# A minibinder interface on a DUF4142 domain-containing protein

The target was a DUF4142 domain-containing protein from *Pseudohongiella acticola*, possibly represented by a single domain.

Target sequence: MEDDDMSKDTIDAKDFVEKASAKGIAEIETARMALEEGGPSVVAFARMMIADHTEANDELKAIARRANLEIADDATLMDQAKAMILSVRSGESFDEAYIKNQINAHEQTTNLFERASHSEIPEISAFARQKLPKLHEHLHMANELKARQDASSAH

The site was a largely helical surface, engaged by a 73-residue minibinder.

Starting binder sequence: QNPFAFLNFAEREEFVRLFLREFREERIRLGLPVGENIESDFLGLSPREEEIHAELLRRFTPEHLARVRRRRQ

On the target, L77, M78, A81, M84, I85 and V88 formed a hydrophobic strip, bordered by the polar K82, R89, N104 and Q108. Each mutant was built on and compared with the baseline, the best binder so far. All structures and binding outcomes were computed, and none was tested by experiment.

## The hydrophobic strip and its charged border

Benchmarked against the baseline, the E39G/S40A/E50Q mutant ranked far lower for predicted binding. The binder's E39 and E50 had formed salt bridges with the target's R89 and K82, whereas neither G39 nor Q50 held a steady contact. A40 packed against target K100, but the pose shifted, suggesting that the glutamates had helped to position the binder.

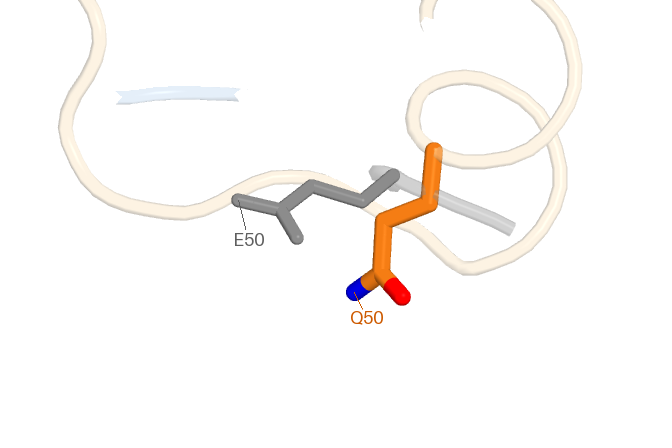
E50Q, with the old binder laid onto the new pose and no target residue near enough to draw; close-ups show old side chains in gray, new ones in orange and target residues in blue. Only one of the repeated predictions is pictured each time, with dashes for its possible hydrogen bonds; the text goes by what most predictions agree on, which may be fewer bonds.

With F4H/L43D/L57W in place, the baseline remained by far the better predicted binder. H4 lost target Q80, and D43 exchanged the leucine's packing against target K82 and A97 for contact with K100. W57 gained hydrogen bonds to target L77 and Q80 but left M78. The new polar contacts apparently did not make up for the disturbed packing.

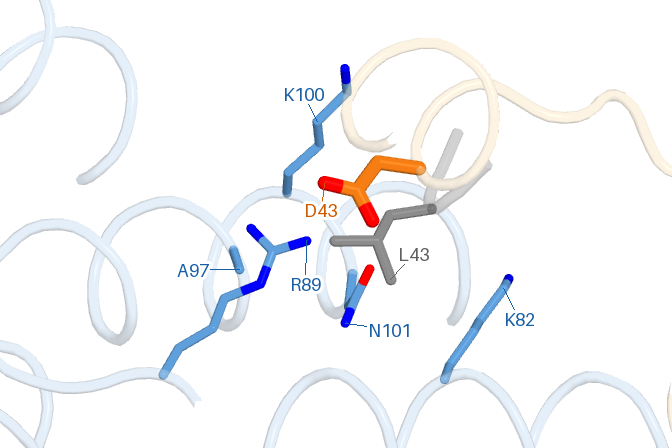
L43D beside target K82, R89, A97, K100 and N101.

The P3A/F42V/L57K change hurt predicted binding severely. The ring of binder F42 had spanned target M78, A81, K82 and I85, of which the smaller valine reached only I85. K57 gave up the leucine's packing and merely grazed target L77, while position 3 stayed marginal. Poorer coverage of the strip was the likely cost.

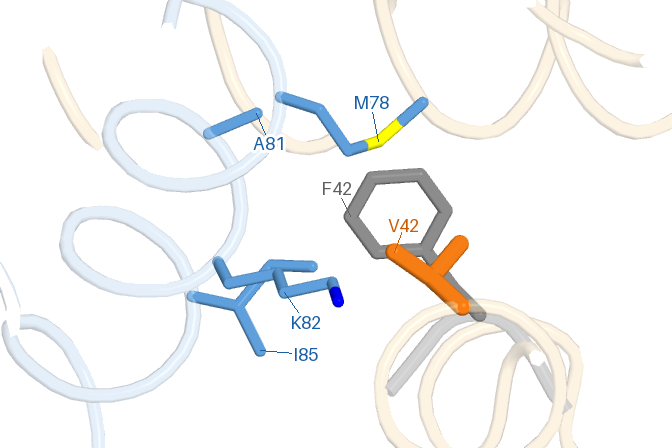
F42V with target M78, A81, K82 and I85.

## The loop facing Q108

Engineering P47G/L56F into the binder left it an essentially unchanged partner in the model. Glycine lost the proline's packing against target Q108, but binder S46 took up that contact, perhaps compensating. Position 56 made no lasting contact with either side chain.

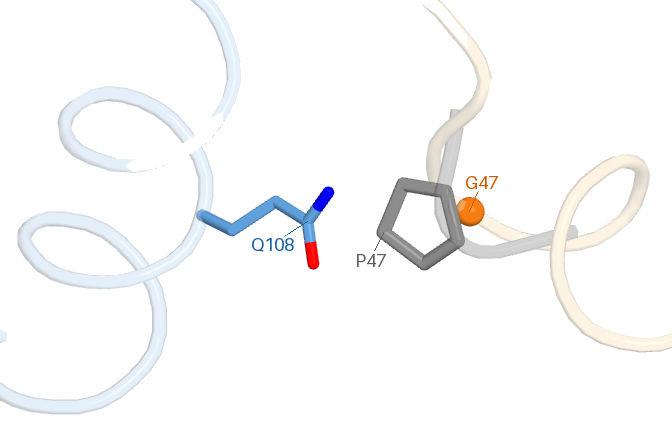
P47G near target Q108.

In this binder, F9R/L45D/P62Y boosted predicted binding, and the mutant became the baseline. R9 still packed against target V88 and added a hydrogen bond to its backbone. D45 kept the main-chain hydrogen bonds to target N104 and Q108, and position 62 remained off the interface. Elsewhere, binder N2 bonded to target D74 and binder L43 reached I85. This comparison could not apportion credit among the replacements.

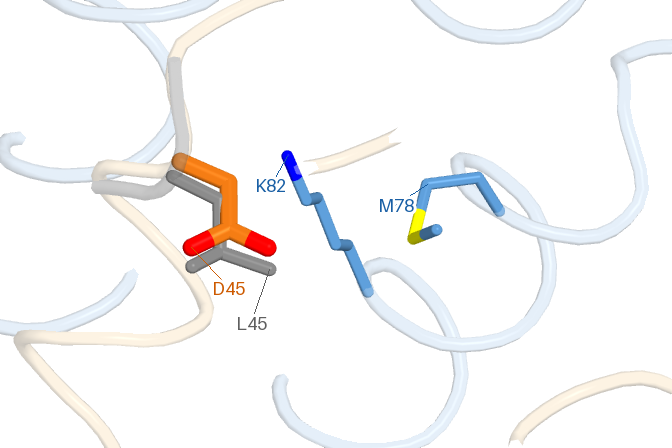
L45D alongside target M78 and K82.

## Helix 2 against K82 and I85

In silico, F42L/L43Y lowered affinity for the target sharply. L42 retained only target K82 from the phenylalanine's broad footprint. Y43 reached target K100 and N101 but lost I85. Leucine, although hydrophobic, seemed too small to stand in for the ring, though the tyrosine may have shared the blame.

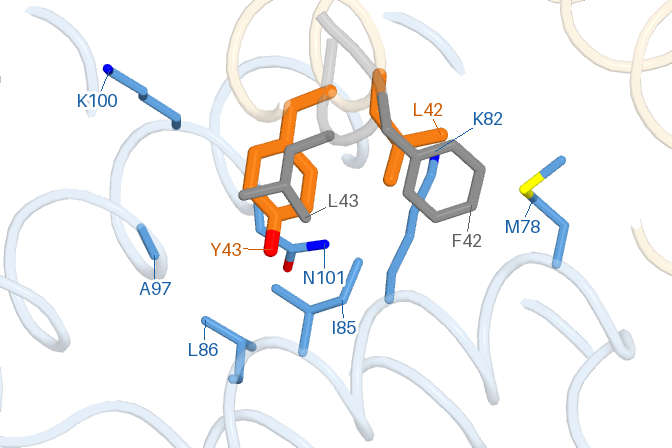
F42L and L43Y among target M78, K82, I85, L86, A97, K100 and N101.

Set against the baseline, E39Y/F42E/R58K ranked far lower for predicted binding. Y39 packed against target K82 and I85 but could not form the salt bridge to R89. E42, a charge where a ring had covered mostly nonpolar surface, made no steady contact, and neighboring L43 lost its hydrogen bond to target N104. Position 58 only brushed target L77 before and after.

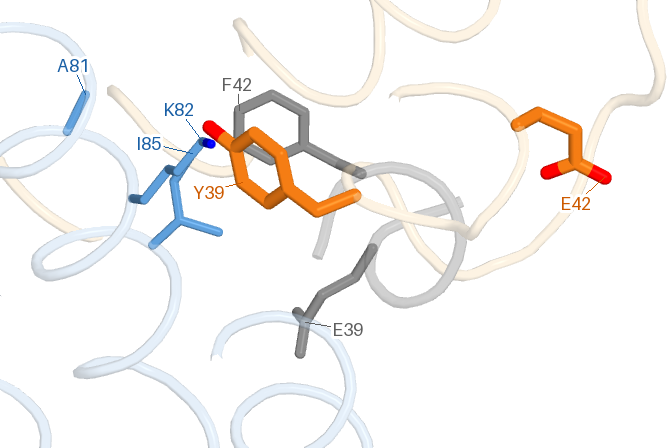
E39Y and F42E near target A81, K82 and I85, with the old binder laid onto the new pose.

## The N-terminal loop and the start of helix 3

With N2G/P47M/R48H introduced, the baseline was roughly matched as a predicted binder. G2 preserved the hydrogen bond to target D74, as a main-chain interaction would allow. M47 kept target Q108 and extended to K19 and K23 without evident benefit, while position 48 stayed uninvolved.

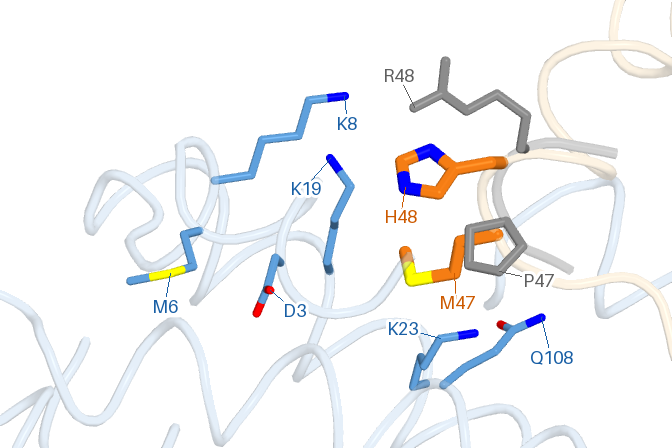
P47M and R48H with target residues including K19, K23 and Q108.

The F4L/E13D/E50Y change hurt predicted binding. L4 kept the phenylalanine's contacts and added target A81, whereas the shorter D13 largely withdrew from V88. Y50 still packed against target M78 but lost the K82 salt bridge and Q108 hydrogen bond, a plausible source of the decline.

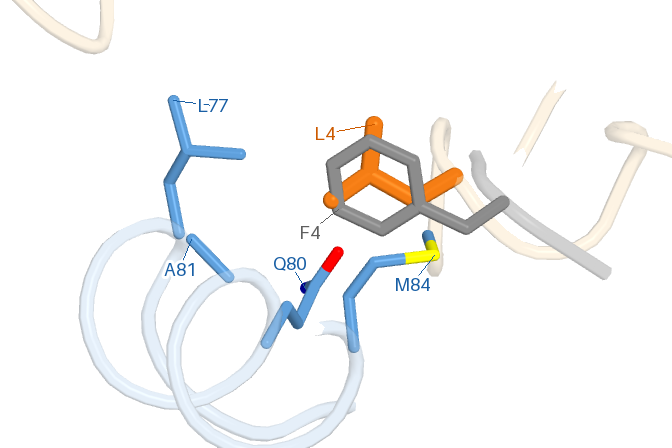
F4L against target L77, Q80, A81 and M84.

Once Q1R/F4Q/F15E was engineered in, the binder was predicted to be a far looser partner. Binder F4 and F15 had both packed against target M84, and none of the new residues held a steady contact. Binder R12 and V16 also lost M84, suggesting that this methionine needed nonpolar neighbors.

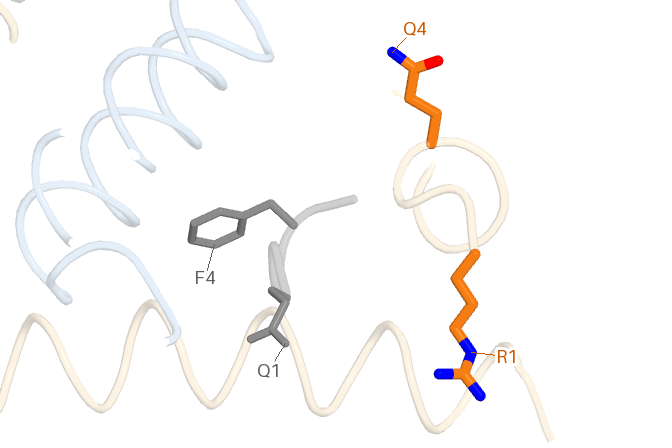
Q1R and F4Q, with the old binder laid onto the new pose and no target residue near enough to draw.

## Helix 3 and the preceding loop

In this binder, D45E/L57F greatly reduced predicted binding. E45 kept the main-chain hydrogen bond to target N104 but lost that to Q108. F57 touched the same target residues as leucine, L77, M78 and A81, so any penalty from its bulk was not evident in the contacts.

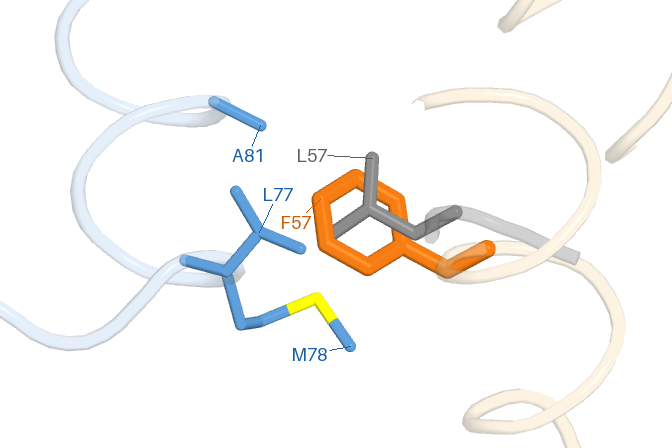
L57F against target L77, M78 and A81.

In silico, E50R/L57F lowered affinity markedly. R50 formed a salt bridge with target D79 but placed positive charge near K23 and K82, the latter previously the glutamate's partner. Binder L43 also lost its hydrogen bond to target N104. Repulsion was a reasonable explanation, but F57, again with unchanged contacts, had now appeared in two poor mutants.

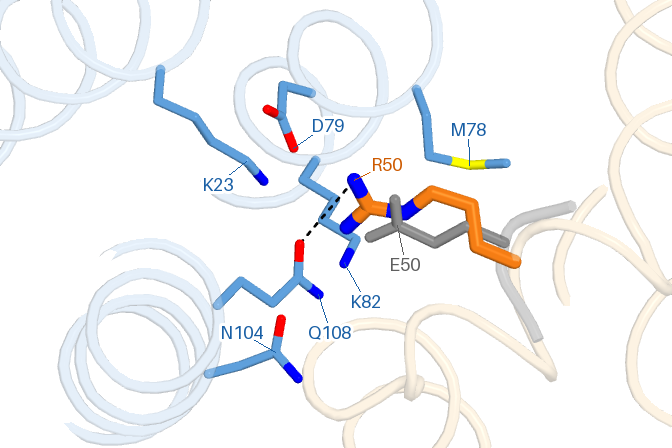
E50R among target K23, M78, D79, K82, N104 and Q108.

Benchmarked against the baseline, R9F/D45L ranked higher for predicted binding and was carried forward. It restored both starting residues and left Y62 in place. F9 packed against target V88 without the arginine's hydrogen bond, and L45 kept both main-chain bonds, so the contacts did not explain the gain. The earlier improvement had evidently not required R9 or D45.

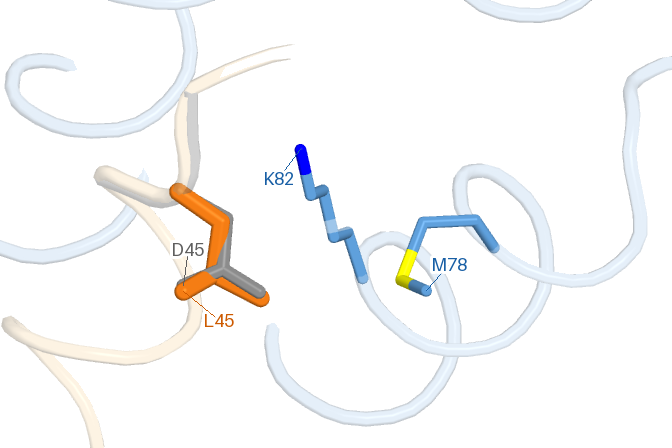
D45L alongside target M78 and K82.

## Helix 1 and position 43

With V16P/L43M/T61S in place, the baseline remained the better predicted binder. P16 lost target M84, and proline, lacking an amide hydrogen, may also have strained helix 1. M43 traded target A97 for L86 and K100, while position 61 stayed at the fringe of target L77.

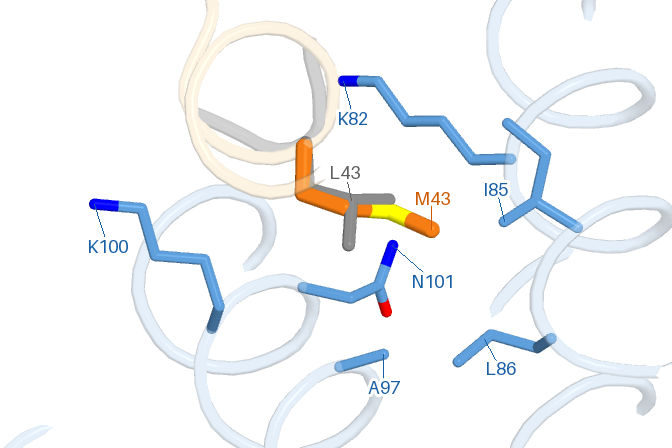
L43M among target K82, I85, L86, A97, K100 and N101.

The E13Q/V16I change was about neutral for predicted binding. Q13 packed more closely against target V88, and I16 kept the valine's contacts with M84, I85 and V88, consistent with their similar β-branched shapes.

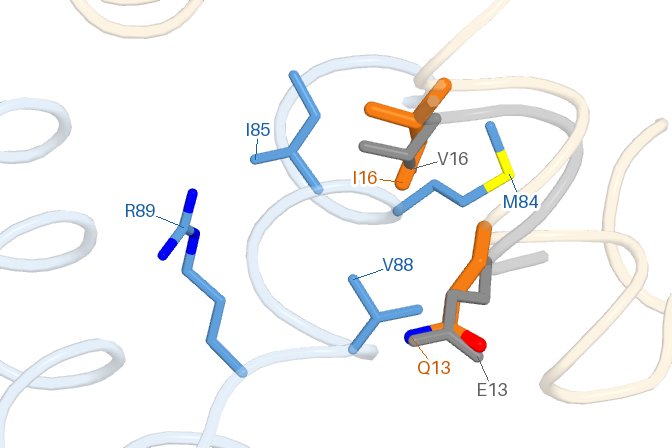
E13Q and V16I facing target M84, I85, V88 and R89.

Engineering in V16M/E39D/L43Y gave a looser predicted partner. M16 lost target M84, and the shorter D39 kept the R89 salt bridge but no longer packed against I85. Y43 hydrogen-bonded to the target backbone at K82 and L86, yet also left I85. Here too, added hydrogen bonds seemed a poor exchange for nonpolar packing.

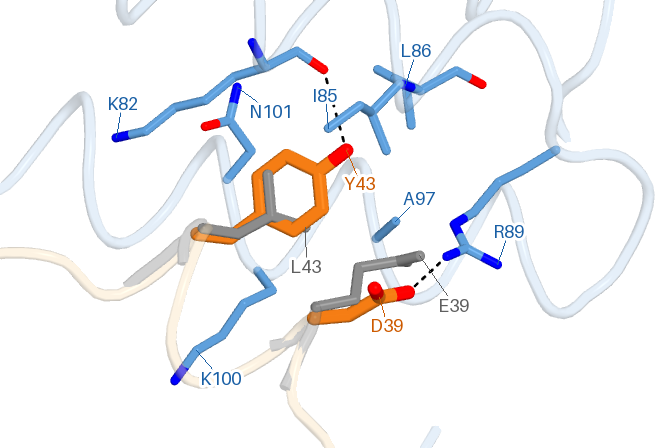
L43Y and E39D with target K82, I85, L86, R89, A97, K100 and N101.

## The rim of the interface

In this binder, L20N/L45I reduced predicted binding. N20 lost a glancing contact with target I85. I45 lost the main-chain hydrogen bond to target Q108, as E45 had, suggesting that the side chain influenced how the loop sat.

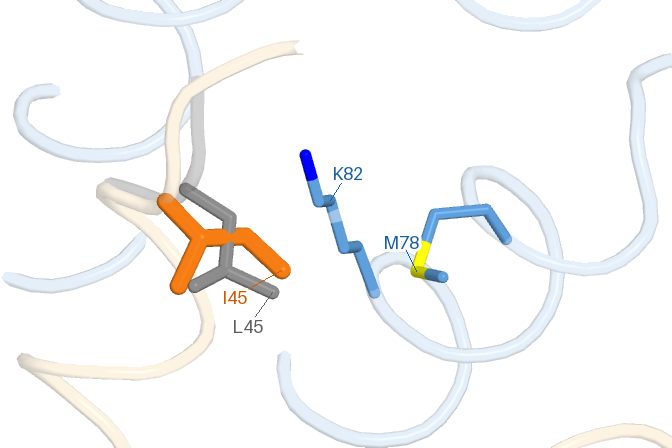
L45I alongside target M78 and K82.

In silico, P3V/R59N left affinity about the same. V3 packed against target L77 and Q80, which proline had only skimmed, and made a main-chain hydrogen bond to Q80. These additions brought no clear advantage, and position 59 remained off the interface.

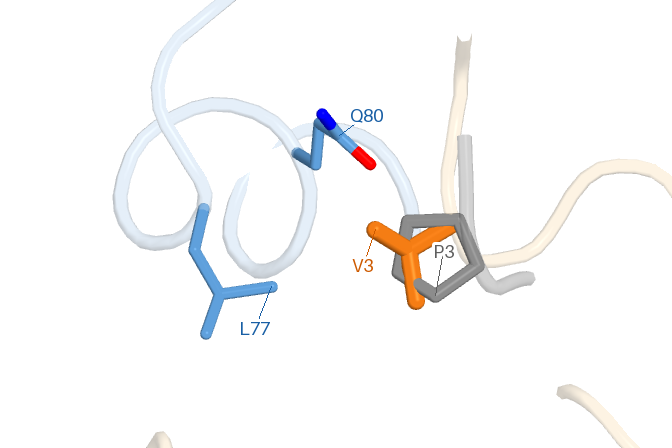
P3V beside target L77 and Q80.

Compared with the baseline, P47G/Y62R/H64F ranked about equally for predicted binding. G47 kept only a faint contact with target Q108, and positions 62 and 64 had no steady target contact before or after. Tyrosine was thus not uniquely suitable at 62, at least in this combination.

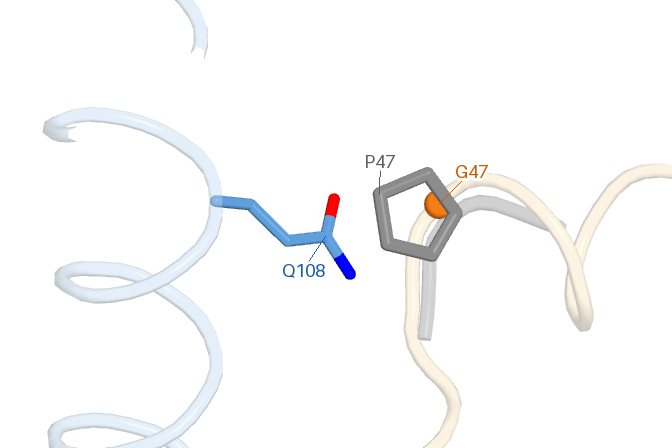
P47G near target Q108.

## The interface as a whole

The best design overall was the baseline left by R9F/D45L, which differed from the start only by P62Y.

Final binder sequence: QNPFAFLNFAEREEFVRLFLREFREERIRLGLPVGENIESDFLGLSPREEEIHAELLRRFTYEHLARVRRRRQ

It ranked far above the start for predicted binding, with a confidently modelled interface. Y62 had no steady contact with the target, so its effect was presumably indirect. Removing a proline may have regularized helix 3, which would also fit the tolerance of arginine there.

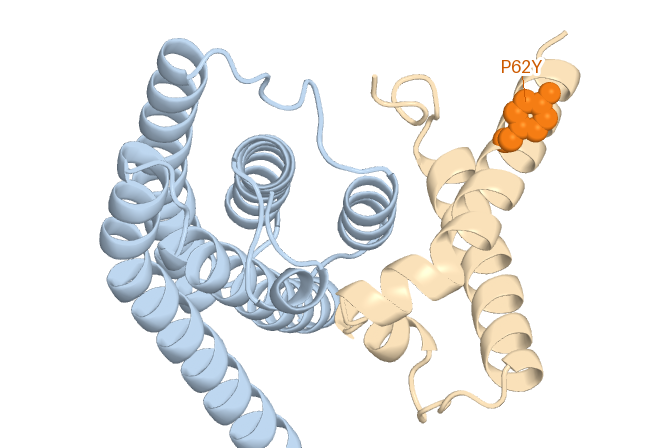
The final complex, with the target in pale blue, the binder in pale orange and the side chain that differs from the start as orange spheres.

Although most replacements were tested only in combination, the predictions favored close nonpolar coverage of the target's strip. On the binder, this meant phenylalanine at 42, leucine at 43 and 57, and F4, F15 and valine or isoleucine at 16 around target M84. They also favored glutamates at 39 and 50, paired with target R89 and K82, and a loop at 43–45 whose main chain bonded to target N104 and Q108, with leucine retained at 45. Positions 2, 3, 47, 48, 56, 59 and 64 tolerated the changes tried.

The predictions argued against shrinking F42, putting polar or charged groups on the hydrophobic strip, enlarging L43 or L57, and removing or reversing the charge at 39 or 50. They also disfavored proline at 62 and, less certainly, at 16.